# Reading side-chain swaps in a TonB-domain minibinder

The starting design is a 63-residue minibinder that lays its third strand along the edge of a strand in a TonB C-terminal domain-containing protein from Hyphomicrobiales.

Target: MKRFALFGAAALFFCASSHPGFAQEKSCRQNNPVNTLEAMWDALGRCWQAPVGSKGMEVTVRFSLKRDGSLYGKPQITWLKKDGSERERKDFVASVFGALETVLPIPFTESMGKAVAGRPLTIRFSSRDPNEKTL

Starting design: DEFDAEEYGYSIESEYYAYADARRRRAVFRGRRRNGDYLELRIDASNGYLVFEDNRLYLYPED

Backbone model:
Amino acid sequence: MKRFALFGAAALFFCASSHPGFAQEKSCRQNNPVNTLEAMWDALGRCWQAPVGSKGMEVTVRFSLKRDGSLYGKPQITWLKKDGSERERKDFVASVFGALETVLPIPFTESMGKAVAGRPLTIRFSSRDPNEKTL
Amino acid sequence: DEFDAEEYGYSIESEYYAYADARRRRAVFRGRRRNGDYLELRIDASNGYLVFEDNRLYLYPED
């Protein structure tokens, strides 16, 4: 008989849509449908916290998303700034991949998911001073 | 070079730019996130429509 109540199904708590692949499902995930590139930019970075002491480090990752906002294939590092020790760089990269794992899938609107699906994305994650003079 | 949103209605919470030229079929959005760290997103917009409206950038699928 039933199938998956694939939708709204995960109405556990707020997020609903994810069963906690990562149990610390945090409020940082985007719950409302994403329909703009600004909202996607914000959502993709929301769970990332640069490691303590990583100021100045950067990594660029390339990947694509499926229509449902989940990962299509495996993210690839396309550039890693040579800063810090090798161990610190590995920890930095791990923080980025962990954050991506936590925020995906992005809950796209139907139109946005159709538009984004399969398109190459690159994202540069930079650890910077959180000072208000940001620019 | 890239267009910086600062020149066209800067918000201290976001920066972005869009290609108005069809030949440049790409969108870049960059700036500080709410938690203070910096993120730059680039997406290939080939075979799609970028629409800038009300200070927001939309991507639609090609018909």

Binder Y38, E40 and R42 pair backbone to backbone with target S126, R124 and T122. Between them, binder L39, L41 and I43 face a hydrophobic surface that includes target L37, W41 and I123. Binder strands 2 and 5 add contacts on either side.

All structures and outcomes here are computed, and none has been checked by experiment. Swaps are always in the binder, and each variant is built on and compared with the running best, initially the starting design.

## D37N + R42T

Both sit on strand 3, where D37 rests against target W48 and R42 pairs with target T122. What's the likely effect?

Result: Likely no real change in binding, so the running best stays. N37 and T42 keep those contacts, suggesting that neither depends on charge.

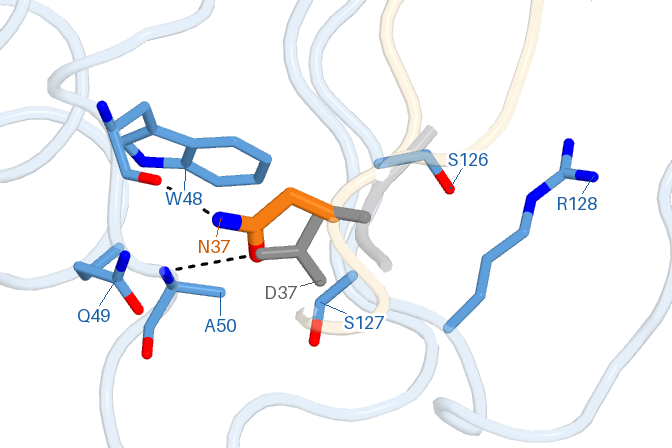
D37N near target W48 and R128, with the old side chain gray, the new one orange and target residues blue. Dashes in these pictures mark polar contacts in a single prediction; some don't hold up in repeat predictions, and the text doesn't count them.

## E6S + G48A

Both are loop residues: E6 has no steady target contact, and G48 grazes target R119. Is predicted binding tighter or looser?

Result: Tighter, and this becomes the running best. Neither new residue adds a contact, though binder L39 now meets target G45 and W48. The contacts leave the gain largely unexplained.

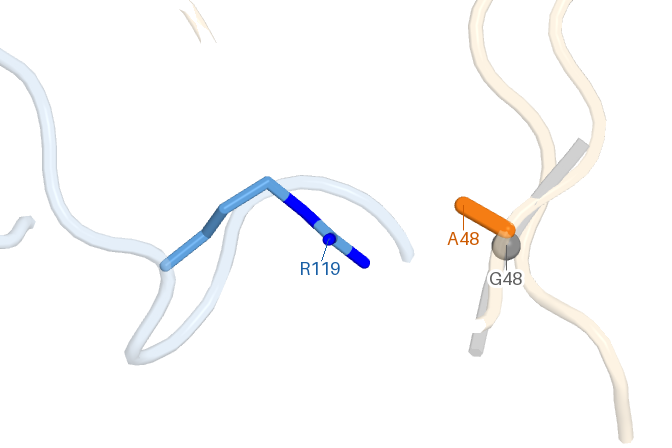
G48A beside target R119.

## D4H + S11I

Neither D4, in a loop, nor S11, on strand 1, touches the target steadily. What is the predicted consequence for binding?

Result: Improvement. Both swaps carry forward. H4 and I11 make no steady contact either, while binder R33 settles against target W41 and G45. Any benefit may be indirect: β-branched isoleucine, for example, suits a strand.

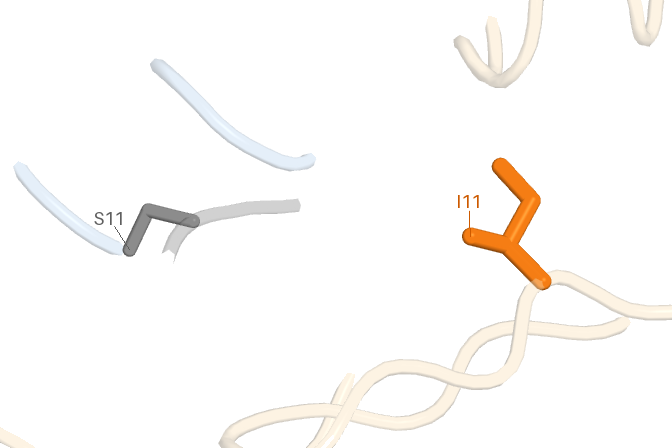
S11I, with the old binder laid onto the new pose and no target residue close enough to draw.

## R33L + R42T

On strand 2, R33 lies against target W41 and hydrogen-bonds to the backbone of target G45 and W48. R42 pairs with target T122, near the like charge of target R124. What's the likely effect?

Result: Likely a loss in binding, and the variant is set aside. T42 keeps the pairing. L33 touches target W41, G45 and W48, but its side chain cannot hydrogen-bond, which may be the cost.

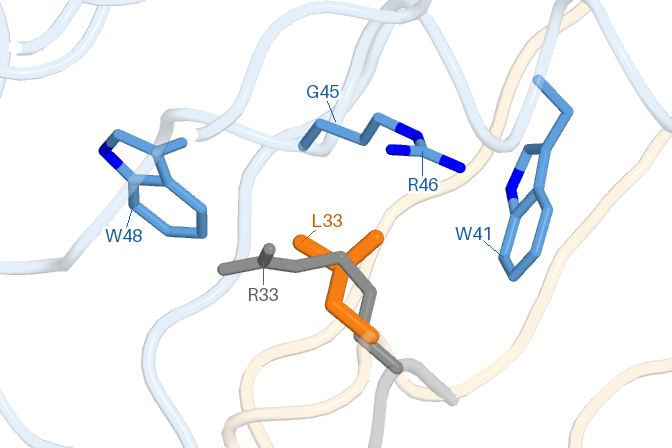
R33L among target W41, G45, R46 and W48.

## R42T + Y60R

R42 sits close to target R124, and Y60, on strand 5, brushes target S111 and A115. Is binding expected to tighten or loosen?

Result: It loosens, so the running best stands. T42 removes the charge repulsion and R60 makes the same light contacts, but binder I43 loses target L37. Tyrosine may help hold strand 5 in place.

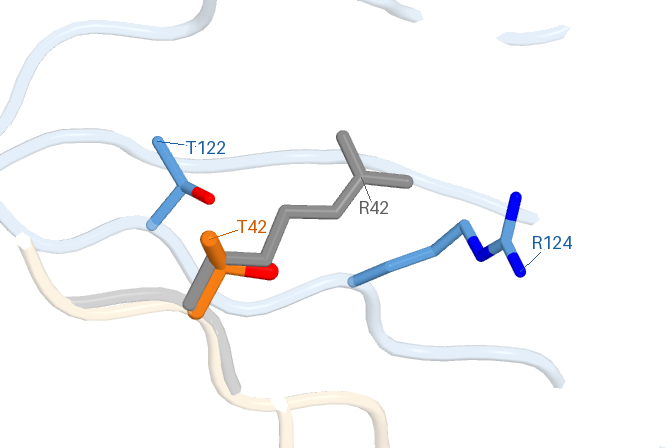
R42T beside target T122 and R124.

## D37K + L41R

D37 touches target W48 and now hydrogen-bonds to the backbone of target R128. L41, midway along strand 3, nestles against target M40, W41 and L121. How would you sum up the predicted change in binding?

Result: A steep decline, and neither swap is kept. The variant cannot be placed on the target reliably. Burying arginine's charge in a hydrophobic patch is a plausible cause, though K37 may contribute.

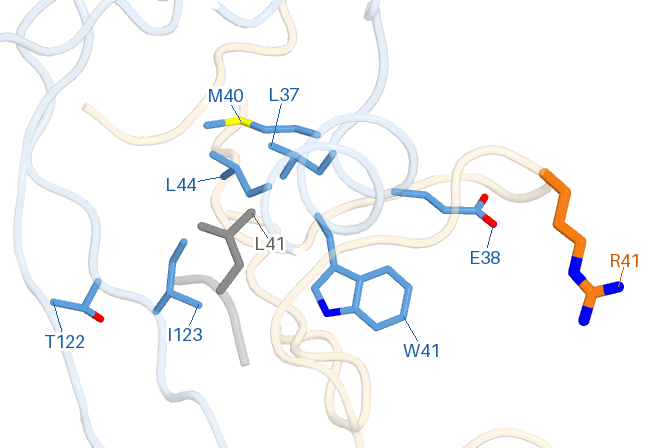
L41R near target M40, W41, L44 and I123, with the variant laid onto the earlier design's pose.

## R33G + Y58H

R33 contacts target W41, G45 and W48, while Y58, on strand 5, leans on target T36. What's the likely effect?

Result: Likely a large loss in binding, leaving the running best unchanged. The binding position is again too uncertain to interpret. Glycine removes the side chain and can destabilize a strand, but the histidine's share is unknown.

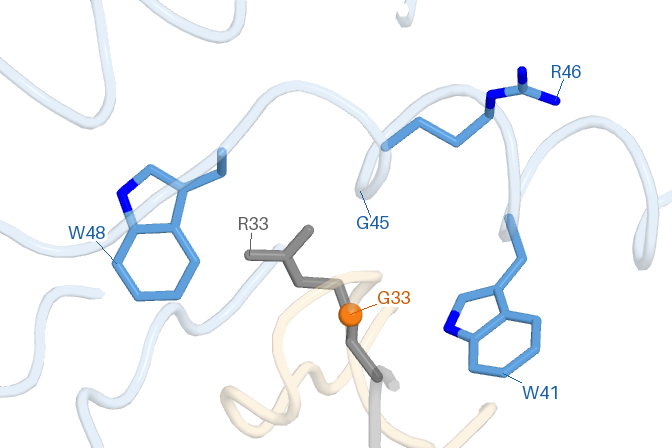
R33G with target W41, G45, R46 and W48.

## D37N + Y60E

D37 contacts target W48 and the backbone of target R128, and Y60 skims target S111 and A115. Tighter or looser predicted binding?

Result: Much looser, and the variant is dropped. N37 keeps target W48 but lacks the hydrogen bond, while E60 remains peripheral. D37N was tolerated in an earlier pair, casting suspicion on E60, although that design had no such bond to lose.

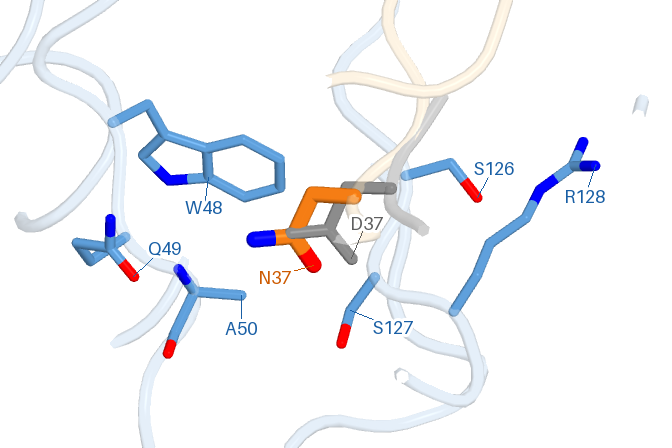
D37N with target W48, S126, S127 and R128.

## A27S + A45P

A27, on strand 2, lightly touches target L37. A45, in the loop after strand 3, does the same at target R119. What is the computed consequence for binding?

Result: A large decline, so both alanines stay. S27 has no steady contact, P45 still grazes target R119, and binder R32 and R33 lose contacts. Proline may strain the loop, or serine may suit the nearby leucine poorly.

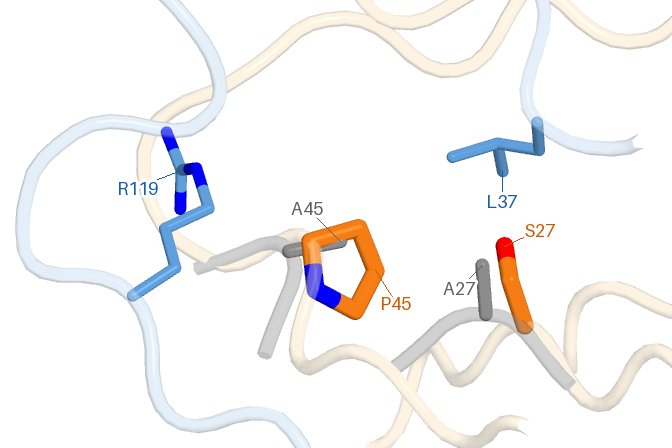
A45P and A27S with target L37 and R119.

## R42E + Y60Q

R42 pairs with target T122 beside the positive target R124, and Y60 lies at the fringe near target A115. What's the likely effect?

Result: Likely a loss in binding, and the running best holds. E42 keeps the pairing without forming a salt bridge, and Q60 stays marginal. Binder D44 loses its salt bridge to target R119, perhaps because the loop shifts.

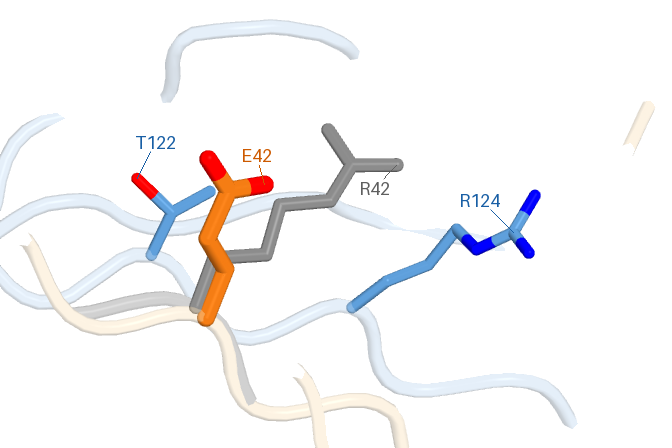
R42E next to target T122 and R124.

## Y19D + R42T

Y19 sits in a loop without steady target contact, and R42 neighbors target R124. Does modelled binding get tighter or looser?

Result: Tighter, making this the running best. D19 makes no steady contact, and T42 keeps the pairing without the repulsion. Elsewhere, binder H4, S6 and Y8 engage target E38, D42 and C28, respectively. These additions may explain the gain. R42T has had mixed outcomes with other partners, so it cannot take sole credit.

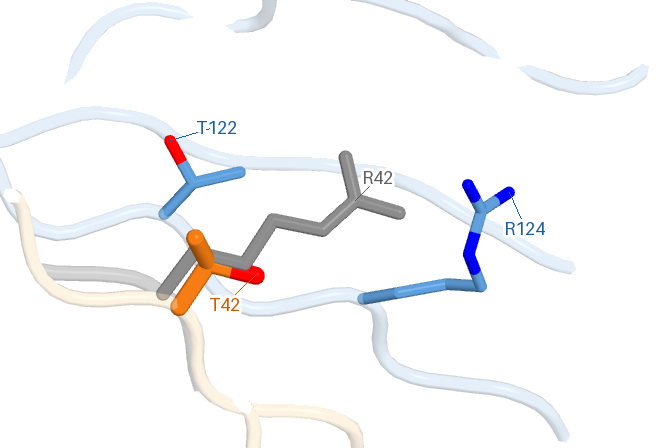
R42T alongside target T122 and R124.

## Y8M + G36S

Loop residue Y8 rests on target C28 and R46 and hydrogen-bonds to the backbone of target S27. G36, on strand 3, just reaches target R128, D129 and P130. How would you describe the predicted change in binding?

Result: A sharp decline, and the swaps are discarded. S36 gains backbone pairing with target R128, but M8 merely brushes target W41, and binder H4, S6 and I11 lose contacts. Tyrosine's ring and hydroxyl may anchor that whole segment.

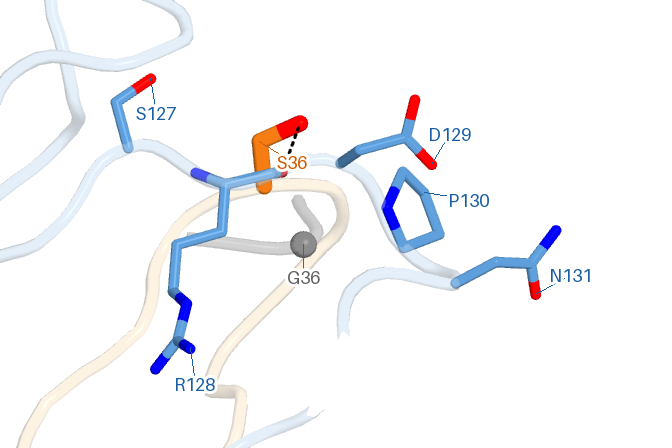
G36S near target R128, D129 and P130.

## R33L + L57F

R33 now hydrogen-bonds to the backbone of target G45 and R46. L57, on strand 5, lies against target L37, and its backbone bonds to target L37 and E38. What's the likely effect?

Result: Likely a loss in binding, so neither carries forward. F57 keeps its bonds and adds packing against target E38, while binder H4 and S6 disengage. L33 again trades hydrogen bonds for hydrophobic contact, apparently a poor exchange.

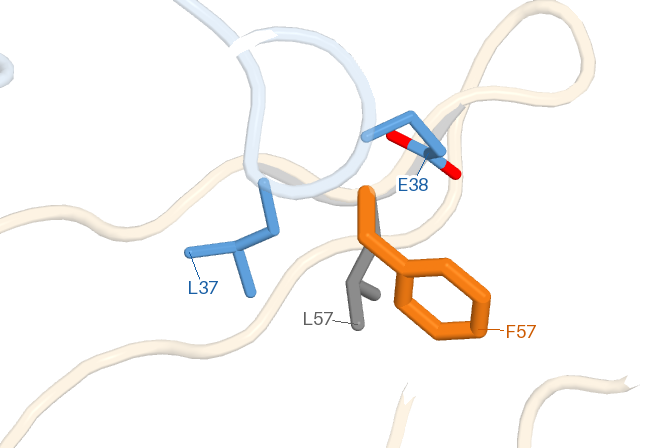
L57F with target L37 and E38.

## A45V + P61A

A45 grazes target R119, and P61, in the final loop, sits against target K114 and A115. Is binding predicted to be tighter or looser?

Result: Looser, and the running best remains. V45 makes only glancing contacts, A61 scarcely reaches proline's former partners, and binder H4, S6 and Y8 lose contacts. Proline's ring probably fits this edge better than a methyl group.

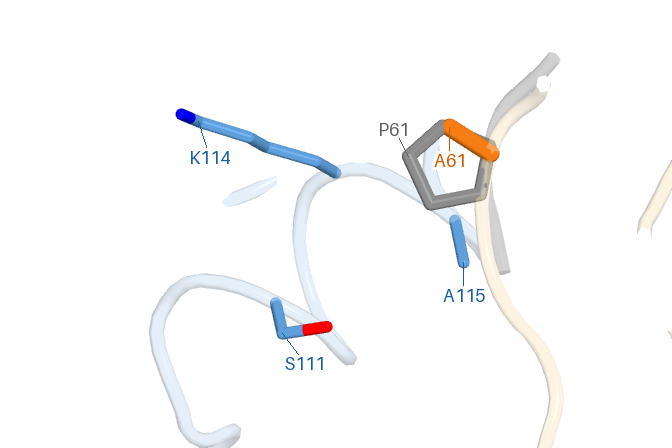
P61A near target S111, K114 and A115.

## I12E + A18D

Both lie on strand 1 without steady target contact. What change in binding is expected?

Result: None, really, and the variant is not adopted. E12 gains a hydrogen bond to target T134, while D18 has no steady partner. An exposed bond to the target's tail may offer little over bonding with water.

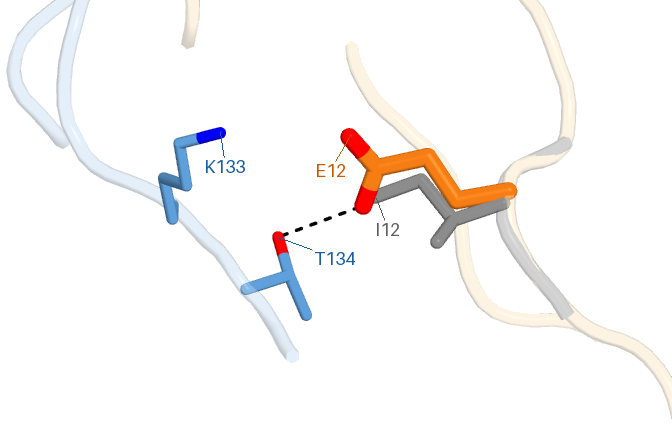
I12E beside target K133 and T134.

## A27V + Y38Q

A27 just touches target L37. On strand 3, Y38 pairs with target S126 and lays its side chain over target S126 and R128. What's the likely effect?

Result: Likely a large loss in binding, so the pair is dropped. V27 makes fuller contact with target L37, but Q38 keeps only the backbone pairing, and binder H4, S6 and Y8 lose contacts. The missing aromatic ring, well suited to lying against arginine, may be responsible.

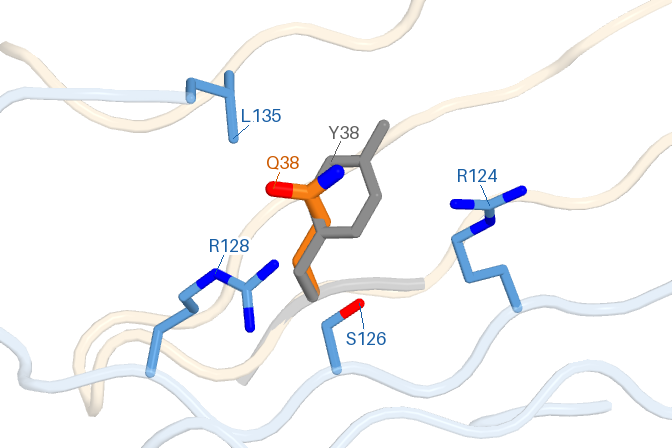
Y38Q with target R124, S126 and R128.

## L39I + T42W

L39 fits against target W41, G45, W48 and F125, and T42 pairs with target T122. Tighter or looser in the prediction?

Result: Looser, and neither is retained. I39 loses side-chain packing with target W41, while W42 adds bulk without a new contact. Isoleucine's earlier branch point may fit this hollow less well.

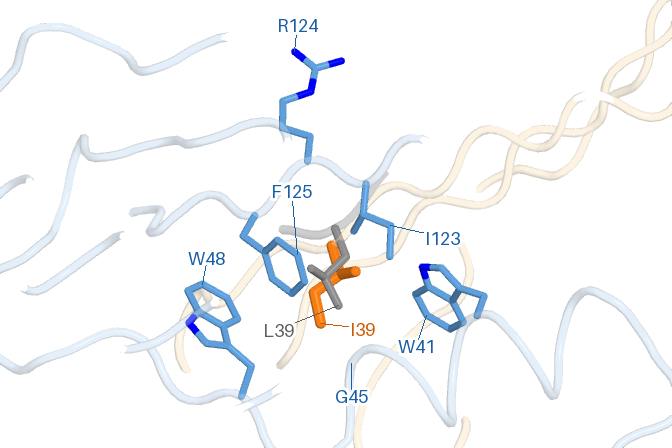
L39I among target W41, G45, W48 and F125.

## L41M + Y60F

L41 now contacts target W41, L44 and I123, while Y60 brushes target S111 and A115. What happens to predicted binding?

Result: Decline. The running best stays. M41 exchanges target L44 for target M40, and F60 remains peripheral. Flexible methionine may fit less snugly, but every variant replacing Y60 has lost ground, so its hydroxyl could matter too.

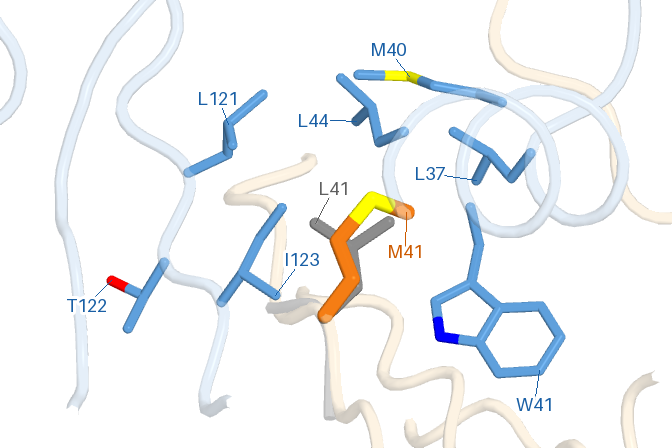
L41M with target M40, W41, L44 and I123.

## H4D + L41F

H4 rests against target E38, and L41 against target W41, L44 and I123. What's the likely effect?

Result: Likely a large loss in binding, and both swaps are rejected. F41 reaches target M40 and L121 but loses target I123. D4 has no steady contact, and binder S6 and Y8 also lose contacts. Target E38 may repel the aspartate, and the ring may be too bulky.

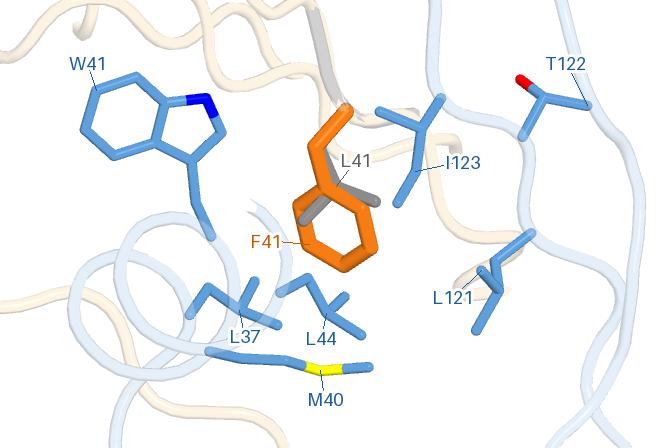
L41F with target M40, W41, L44, L121 and I123.

## The overall best design

The best design carries D4H + E6S + S11I + Y19D + R42T + G48A. It is predicted to bind much better than the start, with a confidently modelled interface.

Final design: DEFHASEYGYIIESEYYADADARRRRAVFRGRRRNGDYLELTIDASNAYLVFEDNRLYLYPED

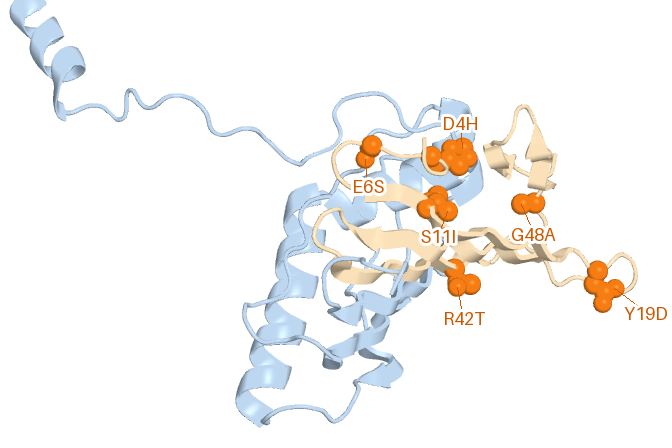
The final complex, with the target pale blue, the binder pale orange and side chains changed from the start as orange spheres.

## What this target wants

Because the swaps came in pairs, single-position preferences are inferences. The predictions favor a binder strand paired along target T122 to S126, with hydrophobic binder L39, L41 and I43 covering the surface formed by target L37, W41, L44, W48 and the strand itself. Leucine fares best at binder 39 and 41. Threonine serves at binder 42, where the contact is through the backbone.

Around this core, the predictions favor aromatic binder Y38 against target R128, binder R33 bonding to backbone near target G45, and binder D37 beside target W48. Binder H4, S6, Y8 and I11 extend the interface across target C28, E38, W41, D42 and R46. On the other flank, binder L57, Y58, L59 and P61 cover target T36, L37 and the helix around target A115.

The changes to avoid, on these predictions, are charge or extra bulk at binder 41, loss of arginine at 33, loss of tyrosine at 8 or 38, and a return to aspartate at 4. Binder A27, A45 and Y60 also seem best left alone, despite their slight contact with the target.